# Nanobody mutations against a Cupriavidus DUF2795 protein

The target is a DUF2795 domain-containing protein from Cupriavidus.

Target sequence: MTTRTKQDHGTRSQAGEQGGKSGGGEDTGMPNPIELQRALKGVDYPASRDQLLDKAREAGADASITEALEGIPDREYEDPAQVSEAVAHKR

Starting nanobody, numbered sequentially along the chain: QVQLQESGGGLVQAGGSLRLSCAASGRTSGIYVMGWFRQAPGKEREFVAAILTKSGNTNYADSVKGRFTISRDNAKNTVYLQMNSLKPEDTAVYYCAALQGGTGSDSDIYWGQGTQVTVSS

Predicted starting complex, target first:
Amino acid sequence: MTTRTKQDHGTRSQAGEQGGKSGGGEDTGMPNPIELQRALKGVDYPASRDQLLDKAREAGADASITEALEGIPDREYEDPAQVSEAVAHKR
Amino acid sequence: QVQLQESGGGLVQAGGSLRLSCAASGRTSGIYVMGWFRQAPGKEREFVAAILTKSGNTNYADSVKGRFTISRDNAKNTVYLQMNSLKPEDTAVYYCAALQGGTGSDSDIYWGQGTQVTVSS
Repeated sequence: MTTRTKQDHGTRSQAGEQGGKSGGGEDTGMPNPIELQRALKGVDYPASRDQLLDKAREAGADASITEALEGIPDREYEDPAQVSEAVAHKR
Repeated sequence: QVQLQESGGGLVQAGGSLRLSCAASGRTSGIYVMGWFRQAPGKEREFVAAILTKSGNTNYADSVKGRFTISRDNAKNTVYLQMNSLKPEDTAVYYCAALQGGTGSDSDIYWGQGTQVTVSS
């Protein structure tokens, strides 16, 4: 069960070196990060994914924002920057 | 407290190009997003582009994809917007924005004073 198709170990923080997918996970389709944080205004950090989703839905966030939040790892987030980076890493 | 200073606006013919700059100064530690919005006469301020300072991931409004490119120089705390193939509907005041936050705290958004871009037909 050998896979050697991934030849790219880019350590650049963006540019197609997203975990799990070669070249595809860093697309420009991520939600507007400023609108994301506007929807999360008032979140008490640290916060879980479910708490972030609850806040975004309470704020009436656009579907693109709630869909992005549904896709981030189910873990505790320490600050808004971690959330924005997780959303950017995920499609 | 963060101060944002835009530059590079002006008058340009349709099809032309402009490059906007926005320099952040003051307490810039913790800025994790920088970006651009614009407001045309009689319209609400709309998102144009943003870049995440750690990953470099970018996001663009559909109306500017393929024509505008956001980039950042971390050494200078400066973000740029390269605007190509400009159209009259790109005419607006362009505002720089930054998000700053820290561990356990909410984010704050900071705005520049705006720079006028006018695209004549």

Nothing here was measured: every structure and every effect on binding is a model's prediction.

## N57S+S105G

In the binder, CDR2 residue N57 rests against target M30 and A88, while CDR3 residue S105 grazes target Y45 and P80. Is the N57S+S105G variant predicted to hold the target any differently?

Result: Not really. S57 only brushes A88, G105 keeps the same faint contacts, and binder S107 loses its backbone hydrogen bond to target K41. The lost contacts seem dispensable, and the starting design remains the template, the best design so far.

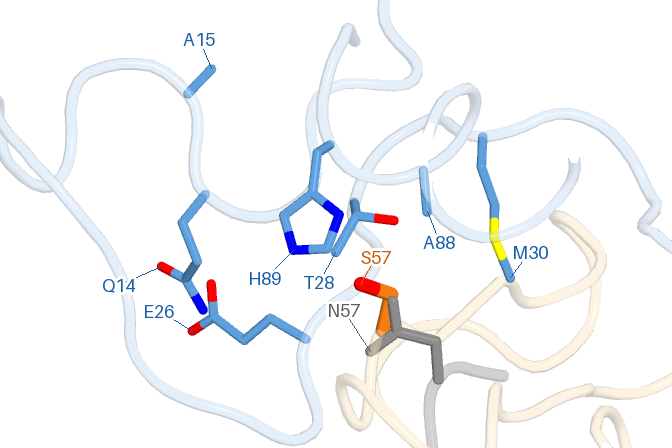
N57S near target M30 and A88, with the old side chain gray, the new one orange and target residues blue. Dashes in these pictures mark polar contacts in a single prediction; a bond that most other predictions lack is treated as absent in the text.

## G102W

G102, in the binder's CDR3, lies at the fringe of target D79 and P80. Is G102W a predicted help, a hindrance or neither?

Result: Neither. Tryptophan makes no more contact than glycine, so its large ring probably finds no surface to cover. The template stays.

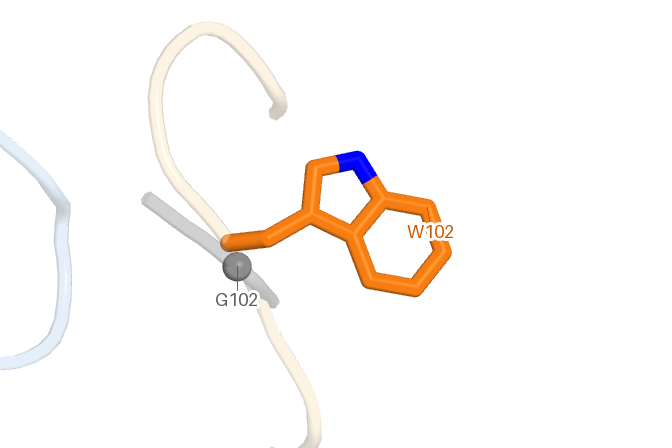
G102W, with no target residue close enough to draw.

## Y32N

The binder's CDR1 residue Y32 hydrogen-bonds to target Q37 and nestles against Q37, P80, A81 and S84. What is the expected affinity change for Y32N?

Result: A large decrease. The model cannot place this variant reliably on the target. Asparagine can form hydrogen bonds but is probably too small to replace the ring's broad contact. The mutation is dropped.

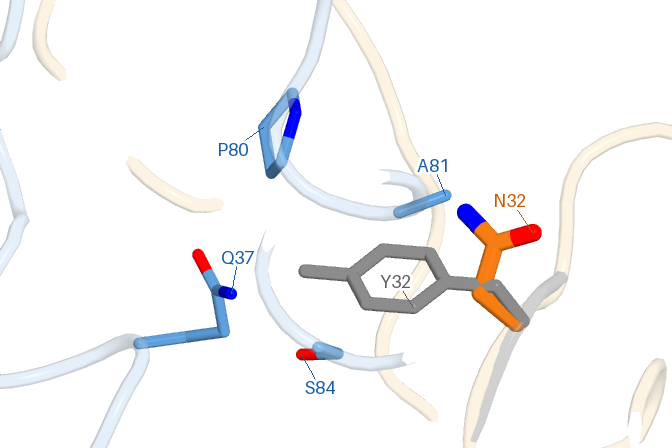
Y32N beside target Q37, P80, A81 and S84.

## N57Y

Binder N57 sits against target M30 and A88. With N57Y swapped in, does the modelled grip change?

Result: It stays about the same. Y57 touches A88 and hydrogen-bonds to its backbone but leaves M30. As the binder shifts, its F37, F47 and I109 gain contacts along target N32 to I34, while its V33 and L52 lose some. The gains and losses appear to cancel, and the template is unchanged.

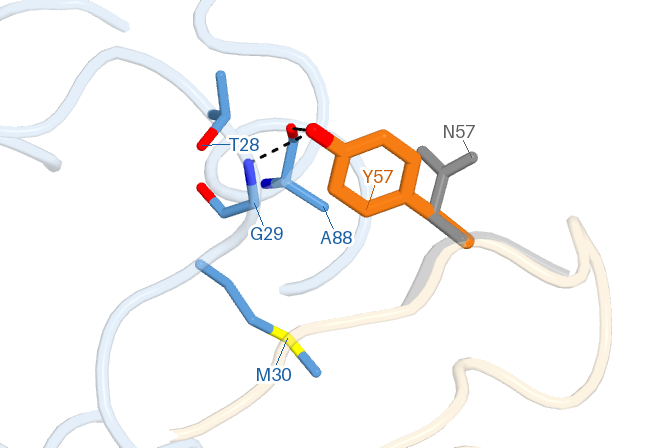
N57Y near target M30 and A88.

## T103P

The binder's T103, in CDR3, only skims target E78 and D79. What is the computed verdict on T103P?

Result: It neither helps nor hinders. Proline skims the same residues, and binder S107 gains a hydrogen bond to target Q37. The loop seems to tolerate a stiffer backbone here without profiting from it. The template stays.

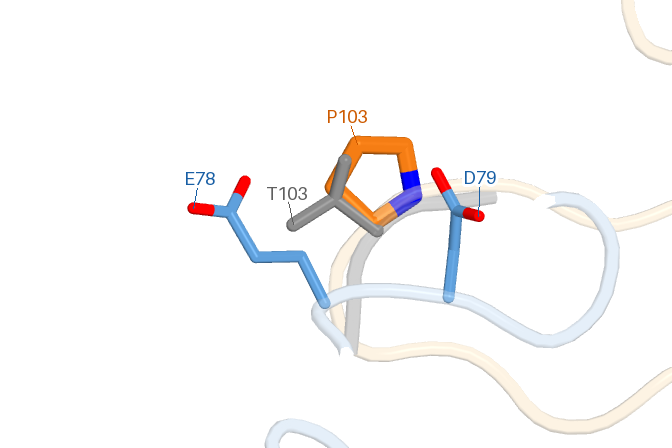
T103P next to target E78 and D79.

## L52I

L52, in the binder's CDR2, lies among target M30, P33, S84 and E85. How is L52I expected to affect affinity?

Result: It lowers it. I52 retains only the E85 contact. Isoleucine matches leucine in size but branches closer to the backbone, which probably keeps it from spanning this patch. The template keeps leucine.

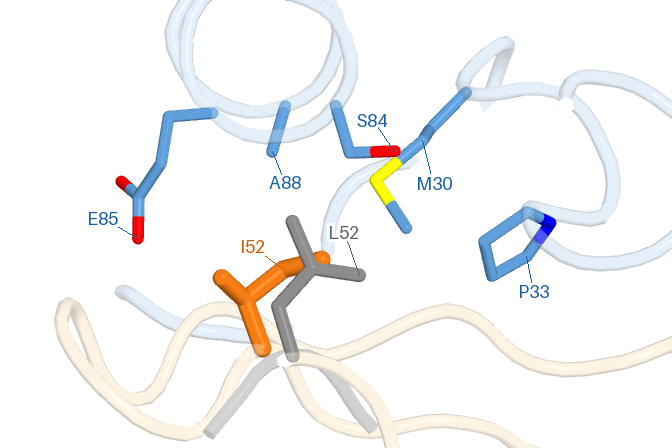
L52I among target M30, P33, S84, E85 and A88.

## G56E+L99P

The binder's G56, in CDR2, has no lasting target contact, while its L99, in CDR3, leans on target I34 and Q37. Does G56E+L99P alter the predicted hold?

Result: Yes, it loosens. E56 makes no lasting contact either, and P99 keeps only I34. The pose shifts: binder G104 switches its backbone hydrogen bond from target E78 to G42, and binder D106 and S107 lose their salt bridge and hydrogen bond to target K41. Proline may distort CDR3, but neither mutation is tested alone. Both are dropped.

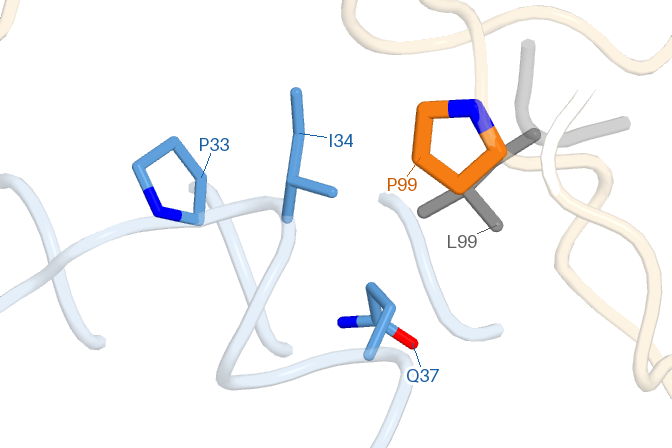
L99P beside target P33, I34 and Q37.

## Y32E

Binder Y32 covers target Q37, P80, A81 and S84 and hydrogen-bonds to Q37. Is Y32E predicted to help, hinder or do neither?

Result: It hinders greatly, and again no reliable bound pose emerges. Glutamate puts a negative charge near an acidic stretch of the target, but the similar result with neutral asparagine points to the missing ring as the shared cause. The template stays.

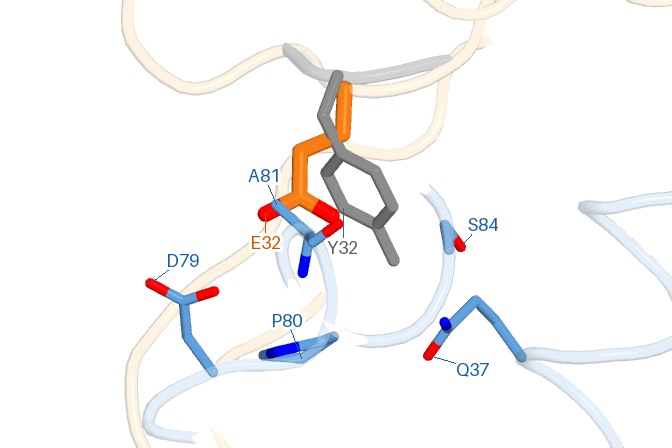
Y32E near target Q37, D79, P80, A81 and S84.

## G101I+S105K

In the binder's CDR3, G101 makes no consistent contact and S105 grazes target Y45 and P80. What affinity change is expected from G101I+S105K?

Result: An increase. I101 settles on target D79 and A81, while K105 lies against Y45 and hydrogen-bonds to the E78 backbone. The pose shifts, and binder G104 loses its own bond to E78. The longer side chains plausibly cover unused surface, with lysine's charge suiting the acidic surroundings, though their separate shares are unknown. This variant becomes the template.

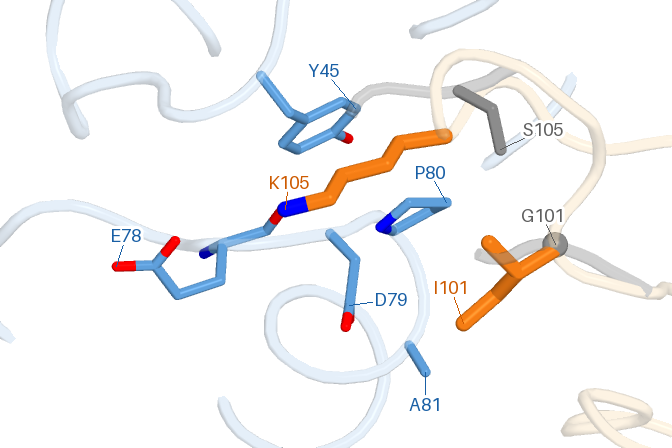
G101I+S105K near target Y45, E78, D79, P80 and A81.

## Y32F

In the new template, binder Y32 still covers target Q37, P80, A81 and S84, but without the hydrogen bond to Q37. Is the Y32F variant modelled to hold on any differently?

Result: Yes, it holds on better. F32 touches the same four residues, binder S107 gains contact with target P80, and binder D108 forms a salt bridge with target K41. The ring seems to be what counts, and shedding a hydroxyl with no target partner may make it easier to bury. Y32F joins the template.

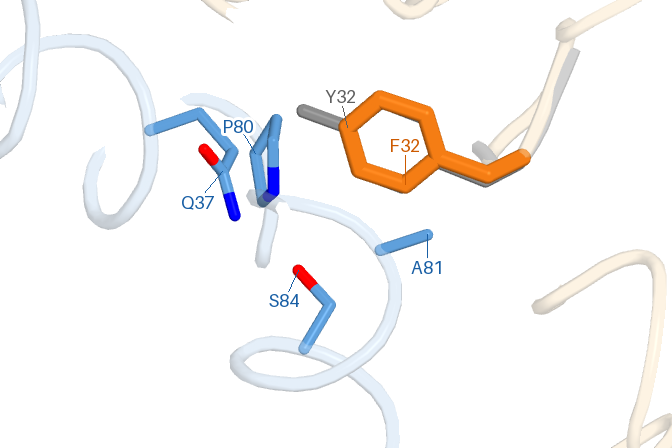
Y32F against target Q37, P80, A81 and S84.

## S107L

The binder's S107, in CDR3, touches target P80 and bonds through its backbone to target K41. What is the predicted verdict on S107L?

Result: A major hindrance. L107 contacts Q37 in place of both partners. Binder K105 comes off target Y45, and binder D106 loses its contact and salt bridge with K41. Leucine may be too long for this space, displacing the neighboring loop residues. The mutation is dropped.

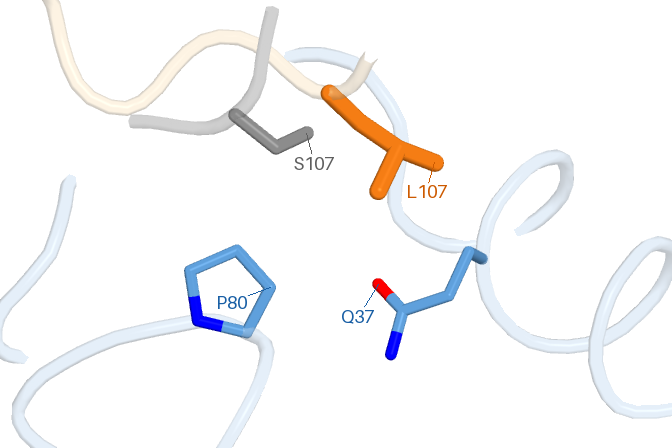
S107L beside target Q37 and P80.

## S107V

Binder S107 still has its P80 contact and its backbone bond to K41 on the target. Which way is affinity expected to move with S107V?

Result: Up. V107 touches both Q37 and P80. In a shifted pose, binder L52 reaches target A88 and binder W111 reaches target I34, while binder A50 leaves target P33.

The links from binder positions 106 and 107 to K41 disappear, as with leucine, so their loss alone cannot explain that setback. Compact valine probably fits where leucine crowds. S107V joins the template.

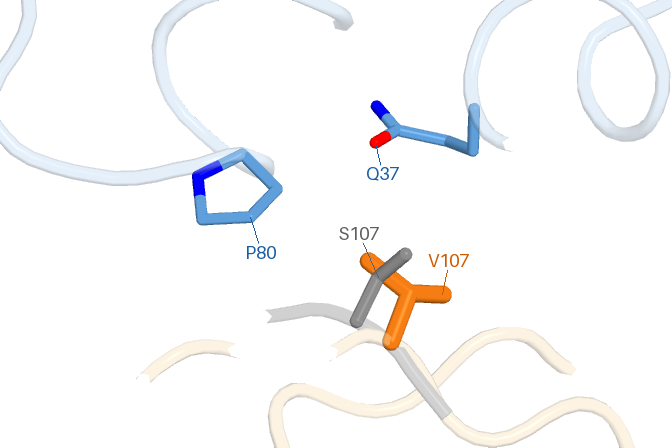
S107V beside target Q37 and P80.

## K54R

K54, in the binder's CDR2, makes a backbone hydrogen bond to target E85. Does swapping in K54R change the computed grip?

Result: Not appreciably. The pose shifts, and R54 keeps that bond, touches A81 and E85, and forms a salt bridge with D79. These added contacts do not explain why nothing is gained, although exposed salt bridges often contribute little. The template keeps lysine.

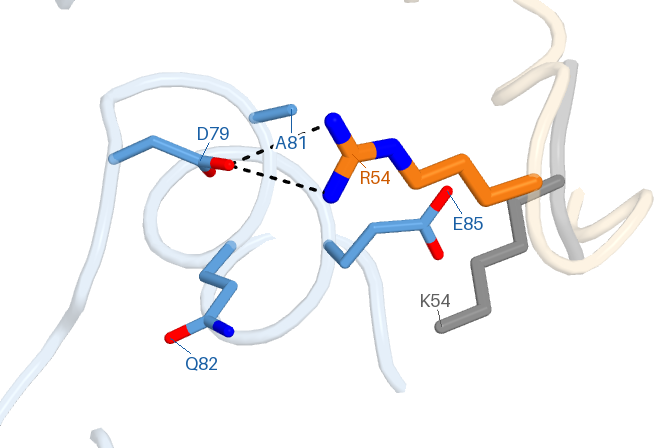
K54R near target D79, A81, Q82 and E85.

## T53N

The binder's T53, also in CDR2, just brushes target E85. Is T53N a help, a hindrance or neither for predicted binding?

Result: Neither, really. N53 is just as peripheral, though binder K54 gains some contact with E85. This side chain probably lies too far out to matter, and the template stays.

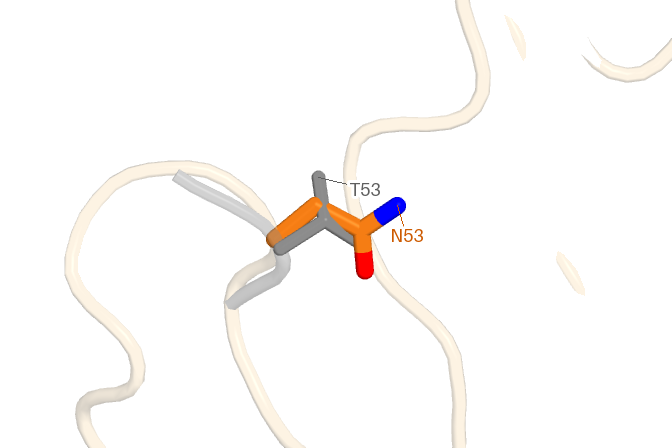
T53N, with no target residue near enough to show.

## K105Y+V107L

Binder K105 lies on target Y45 and bonds to the E78 backbone, while binder V107 touches target Q37 and P80. What is the expected affinity change for K105Y+V107L?

Result: A large decrease. Y105 trades both partners for D79, L107 keeps only Q37, and binder I101 slips off target A81. The earlier result with leucine at 107 makes it a likely contributor, but tyrosine's share is unknown. Neither is kept.

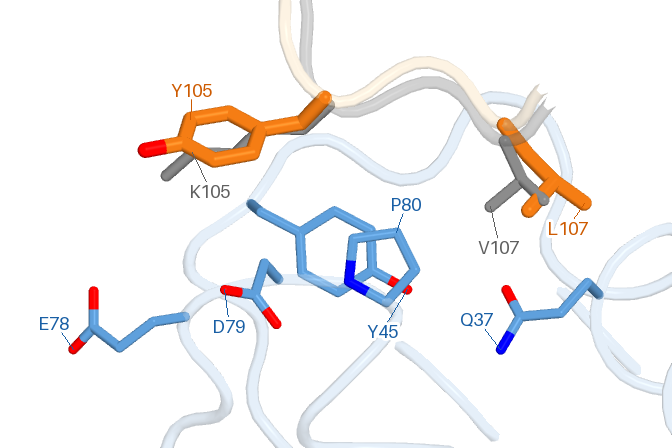
K105Y+V107L near target Q37, Y45, E78, D79 and P80.

## V33A+K54R

The binder's CDR1 residue V33 rests on target P33, and its K54 bonds through the backbone to target E85. Is the V33A+K54R variant predicted to hold the target any differently?

Result: Yes, less firmly. A33 has no lasting contact, while R54 keeps the backbone bond and again pairs with D79. Since K54R alone makes little difference on this template, the likely cause is that alanine is too short to reach P33. The template stays.

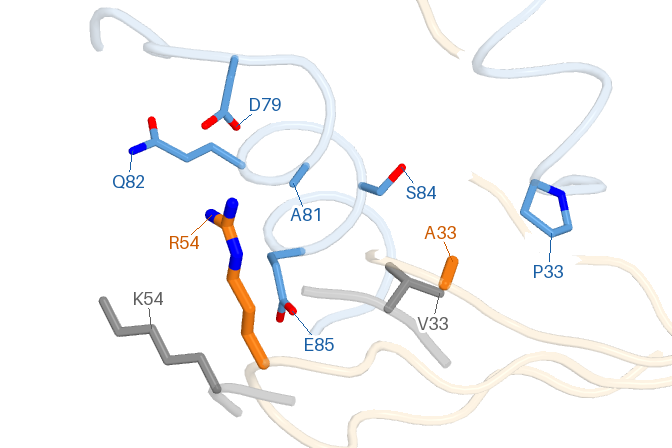
V33A+K54R near target P33, D79, A81 and E85.

## What this target wants

The best design carries Y32F+G101I+S105K+S107V. It is predicted to bind far better than the start, with a confidently modelled interface.

Final sequence: QVQLQESGGGLVQAGGSLRLSCAASGRTSGIFVMGWFRQAPGKEREFVAAILTKSGNTNYADSVKGRFTISRDNAKNTVYLQMNSLKPEDTAVYYCAALQIGTGKDVDIYWGQGTQVTVSS

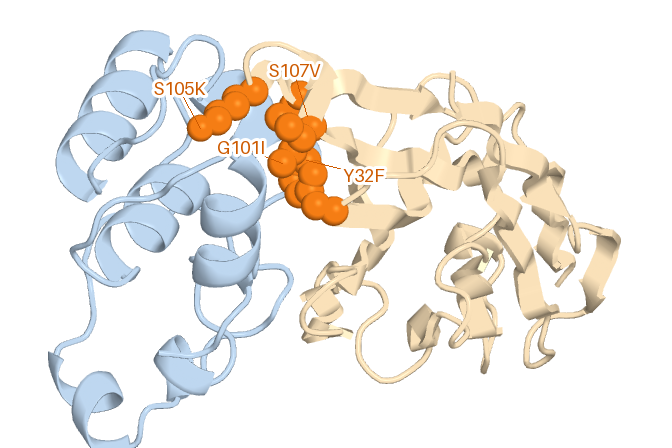
The final complex, with the target pale blue, the binder pale orange and the mutated side chains as orange spheres.

The predictions favor well-fitted, mostly nonpolar contact with two helical patches of the target. On the patch spanning P80 to A88, they favor an aromatic ring at binder position 32, phenylalanine over tyrosine, and leucine over isoleucine at 52. Compact valine at 107 bridges target P80 and Q37. Binder I101 and K105, favored as a pair, extend the interface to target D79, A81, Y45 and E78.

On the other patch, target P33 and I34 meet the binder's hydrophobic V33, L99 and I109 and its framework F37, F47 and W111. Binder K54 and S55 supply hydrogen bonds to target E85.

The predictions argue against asparagine or glutamate at binder position 32, leucine at 107, probably alanine at 33, and the G56E+L99P pair. The substitutions tried at 53, 54, 57, 102 and 103 offer no clear gain. Overall, side-chain shape appears to matter more than extra bulk or another salt bridge.